Biochemist: Which surface does this 94-residue minibinder cover on its target, a bacterial dehydratase?

The target sequence is: MNDADFHVAVGDSIHFSKTVSESDVYLFAGITGDLSDVHCNAEYMSKSAFGQRIAHGVLCMGFMSTASTVMYTPHVDKYVGLTPVSQGYDSVRFMAPVFFGDTVTIAYTIDKLEGTKRRALAAVVATNQRGETVARATHVMRWVPVQVSEAA

The starting binder is: MKLLNEVISKLSKKSKKLLKKIMKEIKKEAKGKSPEEFKKIKNALLDKAVELDPDLYVANHVINKEFDKRVAKDNSAESRIEFVKEVIKIIEAN

This is the structural model for those sequences.
């Protein structure tokens, strides 16, 4: 791929915000089976240094996935013979707790375009409404070949 | 601050040394900054601390919580620097 074929440029950035509700955390716990006291037991957590329950760190990676969708979905019809797929996340760190009622904002910024590998690297930073970083990662988006109809 | 003292007292010597270094760097770099710039510098350096030493996860949280309480009452430049000095004193006492 040439740089123009990505239809995104280094430095392009989008933001996605979500307020984390109690129901979000309970649904995530139910879907994943992660029923840890840290997320689900208010009495247990009232005695902790956090003073209340916290969301799963990996829930923020769900928000990172939404941010990648916002970045690339406007361009999917422009990728001839290719489709973007999430290859993975590198260097994931959970750096501060997310409390119920916190608003998490994802900044998804194109850091590098690798035309020969057909991939983009994005710096992904999750912050709360207090300006604290709660999670950080590098997202790897890869364009993979798709079969095109010859009957067109 | 009582919770902060308890959390710091449970840190290893290595983790306390790193946290102290980070707090001193905040004091140096954020001195004379606006309230917004001070908070950005504090957050960036505390993020660096927990990236280097994950054992600082809880201490960073409690420091941020106590900072927000302090600046809600008094967000003067003197108050912000005094807070950082108080955290350094707690580290040195433990």
């Amino acid at each position: 791929m040439n740089d123009a074929d990505f239809h995104v440029a280094v430095g392009d950035s989008i933001h996605f915000s979500k307020t984390v509700s109690e129901s979000d955390v309970y649904l995530f716990a139910g879907i994943t089976g992660d029923l840890s006291d840290v997320h689900c037991n208010a009495e247990y957590m009232s005695k902790s240094a956090f003073g209340q329950r916290i969301a799963h760190g990996v829930l923020c990676m769900g928000f990172m996935s939404t941010a990648s969708t916002v970045m690339y979905t406007p361009h999917v019809d422009k990728y001839v013979g290719l489709t973007p797929v999430s290859q993975g996340y590198d260097s994931v760190r959970f750096m501060a707790p997310v409390f119920f009622g916190d608003t998490v904002t994802i900044a998804y910024t194109i850091d590098k375009l690798e035309g020969t590998k057909r991939r983009a690297l994005a710096a992904v930073v999750a912050t709360n409404q207090r300006g604290e970083t709660v999670a950080r990662a590098t997202h790897v988006m890869r364009w993979v070949p798709v079969q095109v109809s010859e009957a067109a | 601050m009582k919770l902060l003292n308890e959390v710091i007292s449970k840190l290893s010597k290595k983790s306390k040394k790193l946290l102290k270094k980070i707090m001193k760097e905040i004091k140096k770099e954020a001195k004379g900054k606006s309230p917004e710039e001070f908070k950005k510098i504090k957050n960036a350096l505390l993020d660096k601390a927990v990236e280097l030493d994950p054992d600082l996860y809880v201490a960073n949280h409690v420091i941020n919580k106590e900072f927000d309480k302090r600046v809600a009452k008094d967000n003067s430049a003197e108050s912000r620097i005094e807070f950082v000095k108080e955290v350094i004193k707690i580290i040195e006492a433990n």

Structural biologist: It covers a patch made mostly of loops. Binder helices 3 and 4 lie across a hydrophobic area formed by target F50, M95, A96, P97 and F99, and along the polar target loop from R130 to T133. All structures and binding changes here are computed from predicted interfaces, not measured.

Biochemist: Each step edits the incumbent, the best binder so far. Will D47T/V58W/D68Q let the starting design engage the target more strongly?

Structural biologist: Binder D47 rests on target M95 and hydrogen-bonds to target T133, binder V58 grazes target A49 and F50, and binder D68 sits near the similarly charged target E132. No, predicted binding is far weaker, so the start remains the incumbent. The new side chains cannot be placed reliably. Tryptophan might crowd the interface, but no single edit can be blamed.

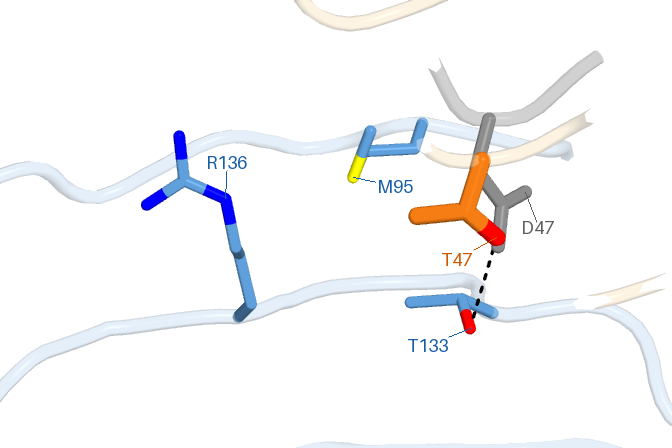
D47T near target M95, T133 and R136, with the old side chain gray, the new one orange and target residues blue. Dashes in these pictures mark polar contacts in a single prediction; the discussion ignores those that don't recur across predictions.

Biochemist: Does P54Y improve complementarity at the interface?

Structural biologist: Binder P54, in helix 4, has no consistent contact with the target. Yes, predicted binding improves, and P54Y is carried forward. The tyrosine lies against target F94 and hydrogen-bonds to its backbone, probably because it has the reach and the donor group that proline lacks.

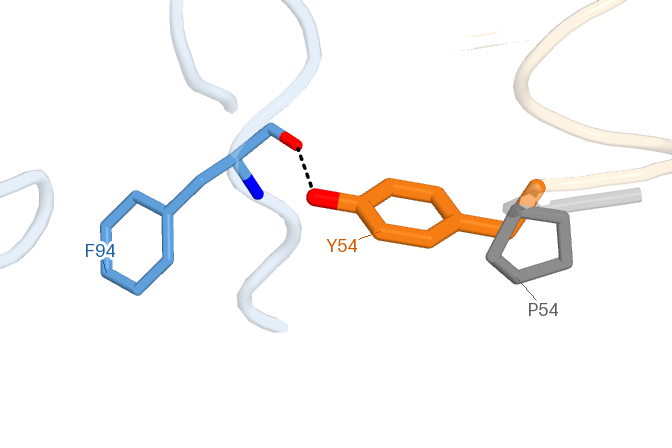
P54Y beside target F94.

Biochemist: If K39E/Y57F were made, would binding suffer?

Structural biologist: Binder K39, in helix 3, leans on target R130, while binder Y57, in helix 4, nestles among target F50, M95, A96 and P97. Yes, binding is predicted to suffer, so both edits are dropped. Phenylalanine keeps those neighbours, but glutamate only skims target R130. Either that loosened contact or the missing tyrosine hydroxyl could be responsible.

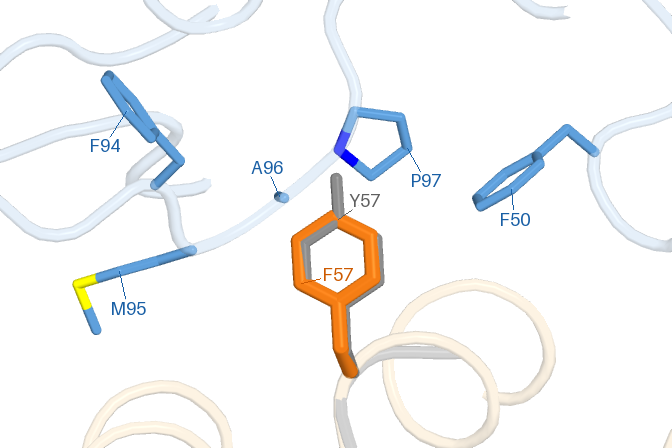
Y57F among target F50, F94, M95, A96 and P97.

Biochemist: Will D47E/E51Q give a stronger hold on the target?

Structural biologist: Both sit in helix 3. Binder D47 hydrogen-bonds to target T133, and binder E51 touches target M95 and forms a salt bridge with target R136. No, the modelled hold is about as strong, and the incumbent stays. Binder E47 keeps the hydrogen bond, presses on target T133 and takes over the salt bridge, while binder Q51 retains only target M95. Moving the charge pair seems an even trade.

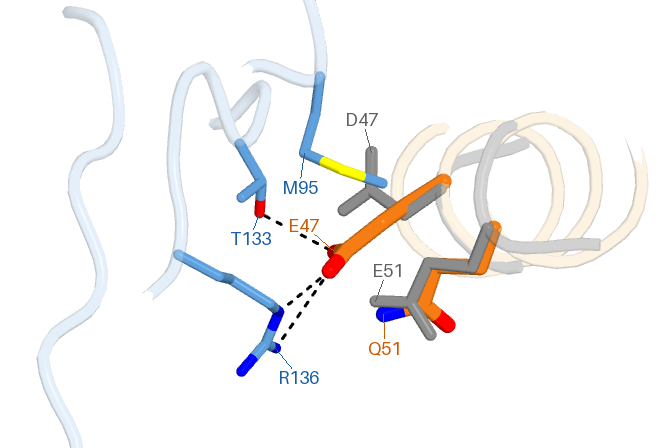
D47E/E51Q with target M95, T133 and R136.

Biochemist: Does Y54E/E78K make the surfaces more complementary?

Structural biologist: Binder Y54 contacts target F94 and bonds to its backbone, whereas binder E78, in helix 5, has no regular target partner. No, computed binding worsens, and neither edit is kept. Binder K78 stays unengaged, and binder E54 forms a salt bridge with target R93. Binder D47 also regains target M95, and binder Y57 bonds to the backbone of target A96. These gains apparently cannot replace the tyrosine's hold, though E78K may contribute.

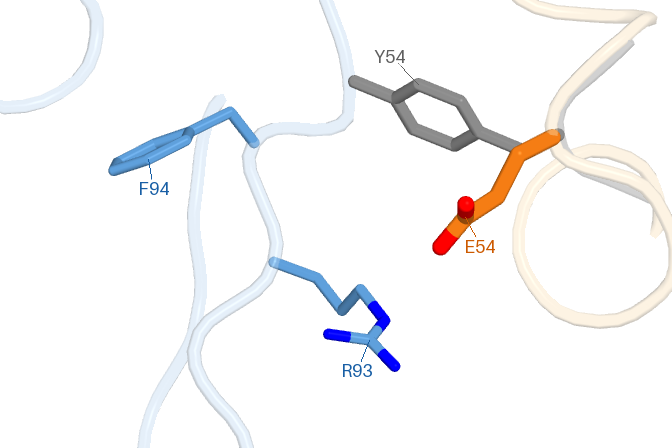
Y54E with target R93 and F94.

Biochemist: Would binding suffer with N43Y?

Structural biologist: Binder N43, in helix 3, sits against target G131 and hydrogen-bonds to the backbones of target R130 and G131. Yes, predicted binding suffers, and the incumbent stands. Tyrosine spreads over target R130, G131 and E132 but bonds only to the R130 backbone. Nearby, binder N64 switches from packing to hydrogen bonding with target E132, and binder D68 is no longer close to that residue. The lost backbone bond may matter, but the contacts do not clearly explain the decline.

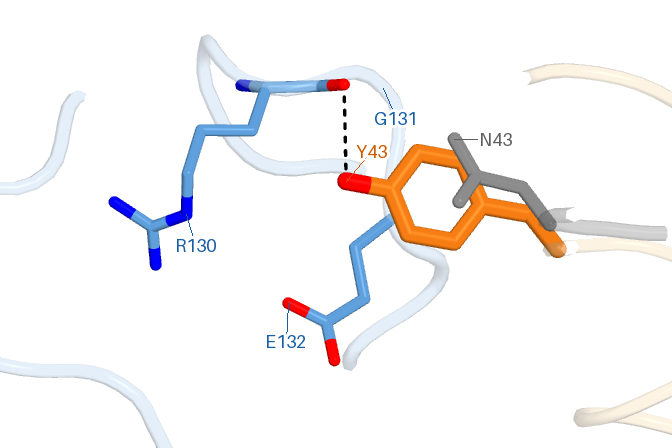
N43Y beside target R130, G131 and E132.

Biochemist: Will N43Y/V50L/D68R let the binder engage more strongly?

Structural biologist: Binder N43 holds the backbone of target R130 and G131, binder V50 in helix 3 touches target M95, and binder D68 in helix 4 faces the acidic target E132. Yes, stronger binding is predicted, and all three edits enter the incumbent. Tyrosine bonds to the backbone of target R130 and covers target G131 and E132, and leucine stays on target M95. Arginine forms a salt bridge with target E132, although it also lies against the positive target R130. Binder D47 trades target T133 for M95, and binder N64 leaves target E132.

Since N43Y alone scores worse, the gain appears to need at least one companion edit. Turning repulsion into attraction is a plausible cause, as is a larger hydrophobic group against methionine.

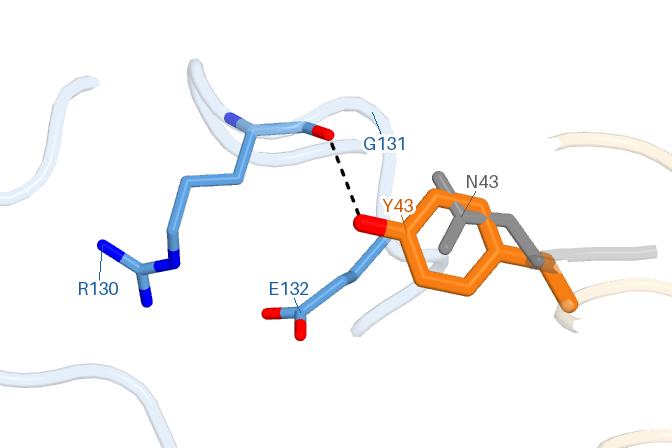
N43Y with target R130, G131 and E132.

Biochemist: Does E51L improve the fit?

Structural biologist: Binder E51 touches target M95 and pairs with the charge of target R136. No, predicted binding is essentially unchanged, so glutamate stays. Leucine lies against target R93, M95 and R136, while binder L3 loses target A49. Packing along the arginines' hydrocarbon stems may offset the lost salt bridge.

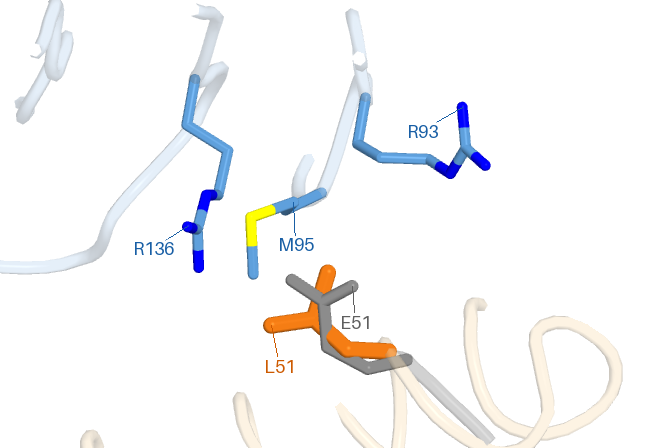
E51L among target R93, M95 and R136.

Biochemist: If Y43N/Y54P restored those starting residues, would binding suffer?

Structural biologist: Binder Y43 and Y54 hydrogen-bond to the backbones of target R130 and F94, respectively. Yes, modelled binding suffers, and both tyrosines stay. Asparagine bonds to the backbone of target G131, while proline finds no lasting partner. Binder D47 and N64 recover target T133 and E132, respectively. Given the earlier result for P54Y alone, losing that tyrosine probably explains at least part of the decline.

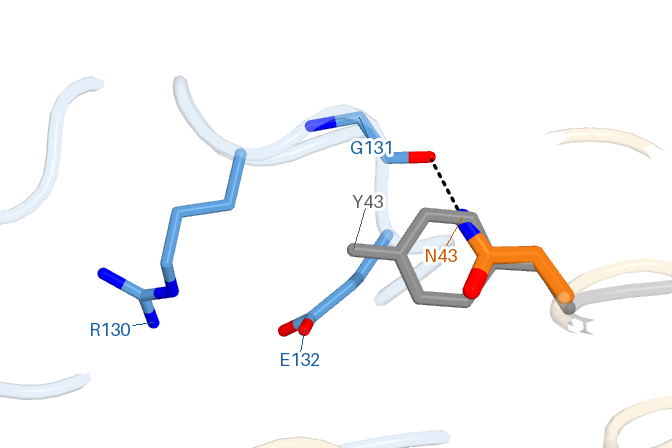
Y43N beside target R130, G131 and E132.

Biochemist: Will E51L/V71T strengthen the engagement?

Structural biologist: Binder E51 still meets target M95 and R136, and binder V71, in helix 4, makes no persistent target contact. No, binding is expected to be about as strong, and neither edit is retained. Leucine again touches target R93, M95 and R136, while threonine gains no partner. This resembles E51L alone, suggesting that V71T does little.

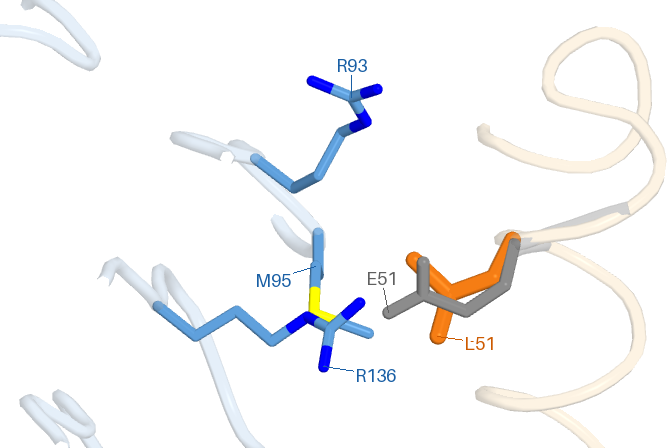
E51L with target R93, M95 and R136.

Biochemist: Does N60K/V71T improve complementarity?

Structural biologist: Neither binder N60 nor V71, both in helix 4, reliably reaches the target. Yes, predicted binding improves, and both edits are carried forward. Lysine hydrogen-bonds to the backbone of target M95, while threonine remains unengaged. Because V71T looks neutral in the previous step, the likelier contributor is lysine, whose long chain can bring a donor to a backbone carbonyl.

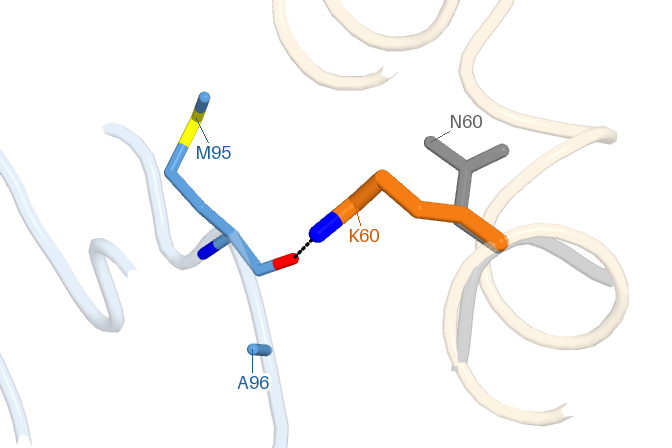
N60K beside target M95 and A96.

Biochemist: Would L3I/Y43E/Y54F hurt binding?

Structural biologist: Binder L3, in helix 1, rests on target A49. Binder Y43 covers target G131 and E132, and both tyrosines bond to the target backbone. Yes, predicted binding falls sharply, and the incumbent stays. Isoleucine only brushes target A49, phenylalanine hardly reaches target F94, and glutamate puts a negative charge near target E132. Binder E51 also loses target M95. Lost hydrogen bonds and added repulsion are likely causes, but their shares cannot be separated.

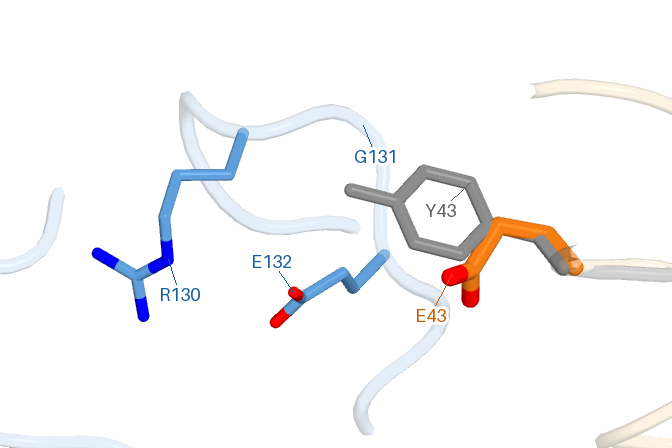
Y43E with target R130, G131 and E132.

Biochemist: Will E6K/K39L make the binder hold on more strongly?

Structural biologist: Binder E6, in helix 1, lacks a stable target contact, and binder K39 now only grazes target R130. No, computed binding is about the same, so the edits are left out. Lysine finds no partner and leucine remains marginal, although binder Y43 gains packing against target R130. Both edited positions seem peripheral in this design.

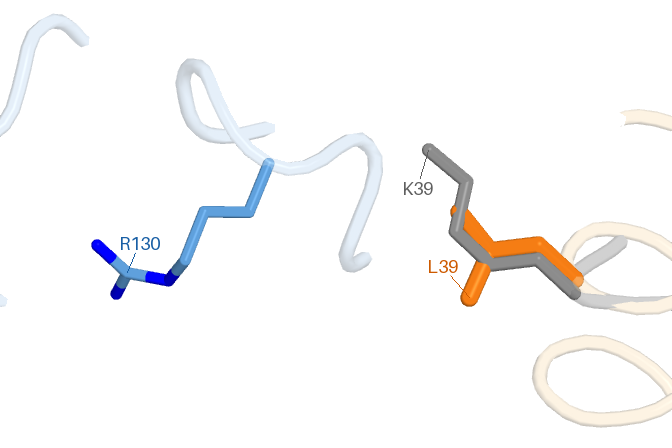
K39L near target R130.

Biochemist: Does K85E improve the match with the target?

Structural biologist: Binder K85, in helix 5, has no sustained target contact. No, predicted binding is effectively unchanged, and the incumbent remains. Glutamate makes none either, which probably explains why reversing the charge matters so little.

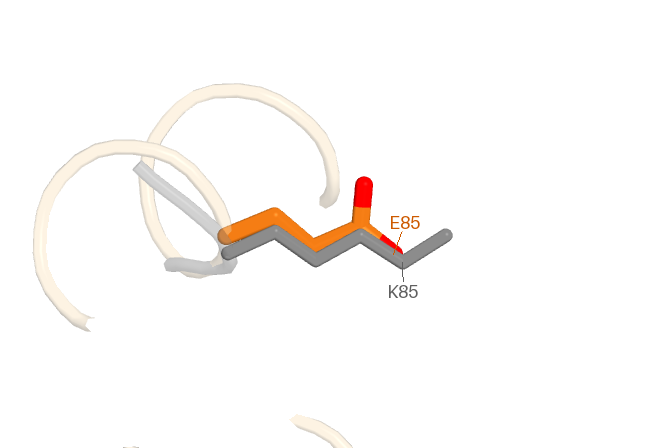
K85E, with no target residue close enough to be drawn.

Biochemist: If Y43H/Y54P/R68D were made, would binding suffer?

Structural biologist: Binder Y43 and Y54 bond to the backbones of target R130 and F94, and binder R68 pairs with target E132. Yes, binding is expected to suffer, so none is adopted. Histidine touches only target E132, proline disengages, and aspartate again places like charges together. Binder K39 gains a bond to the backbone of target R130, apparently too little to cover the combined losses.

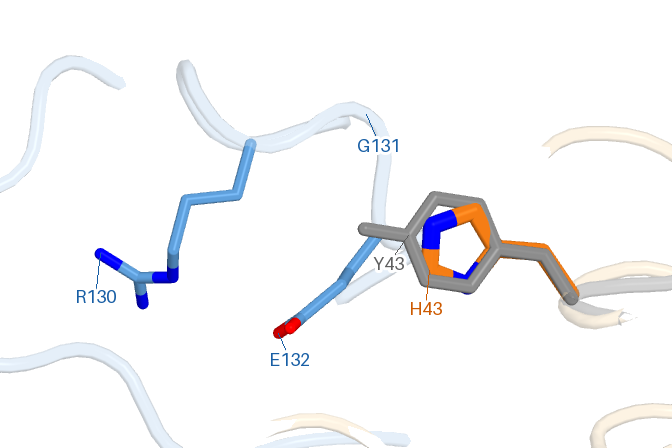
Y43H beside target R130, G131 and E132.

Biochemist: Will Y43P/Y57Q let the binder engage the target more strongly?

Structural biologist: Binder Y43 lies along target R130 to E132, and binder Y57 sits among target F50, M95, A96 and P97. No, predicted binding is far weaker, and the incumbent stays. Proline makes no dependable contact, and glutamine merely skims target F50. The pair probably loosens the hold on both the polar loop and the hydrophobic patch, and proline may also distort helix 3.

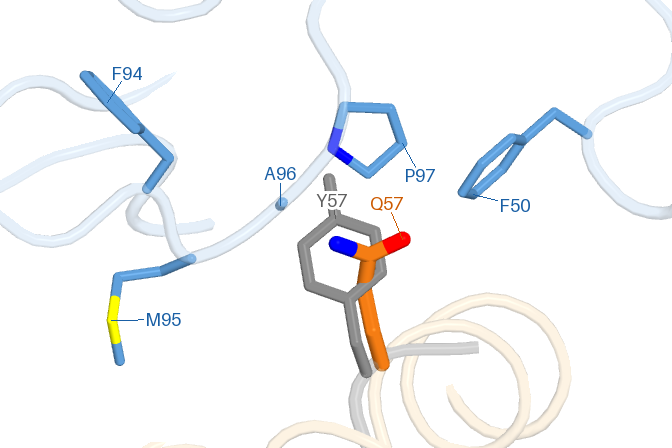
Y57Q among target F50, F94, M95, A96 and P97.

Biochemist: Which design comes out best overall?

Structural biologist: The one carrying N43Y/V50L/P54Y/N60K/D68R/V71T. It is predicted to bind far better than the start, with a confidently modelled interface.

Its sequence is: MKLLNEVISKLSKKSKKLLKKIMKEIKKEAKGKSPEEFKKIKYALLDKALELDYDLYVAKHVINKEFRKRTAKDNSAESRIEFVKEVIKIIEAN

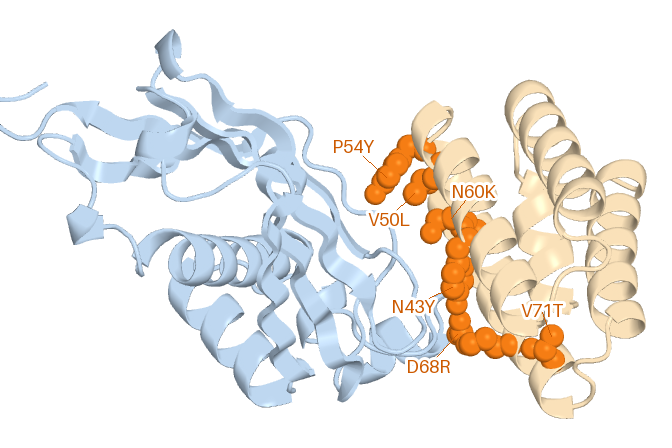
The whole final complex, with the target pale blue, the binder pale orange and side chains that differ from the start as orange spheres.

Biochemist: So what does this target want from a binder?

Structural biologist: The predictions favor side chains that reach its loop backbones with hydrogen bonds. The clearest case is binder Y54 at target F94, followed probably by binder K60 at target M95. They also favor a covered hydrophobic patch. The best design keeps the rings of binder Y57 and H61 over target F50 and P97, and binder L50 on target M95, though none is tested alone.

At the polar loop, they favor binder Y43 along the backbone and a positive binder R68 opposite target E132, a benefit seen only together with L50. Binder position 51 accepts either glutamate for a salt bridge or leucine for packing.

The predictions argue against acidic residues at binder positions 43 and 68, against giving up binder Y54, and against removing the rings at binder positions 43 and 57 together. Reversing charges away from the interface brings no predicted gain.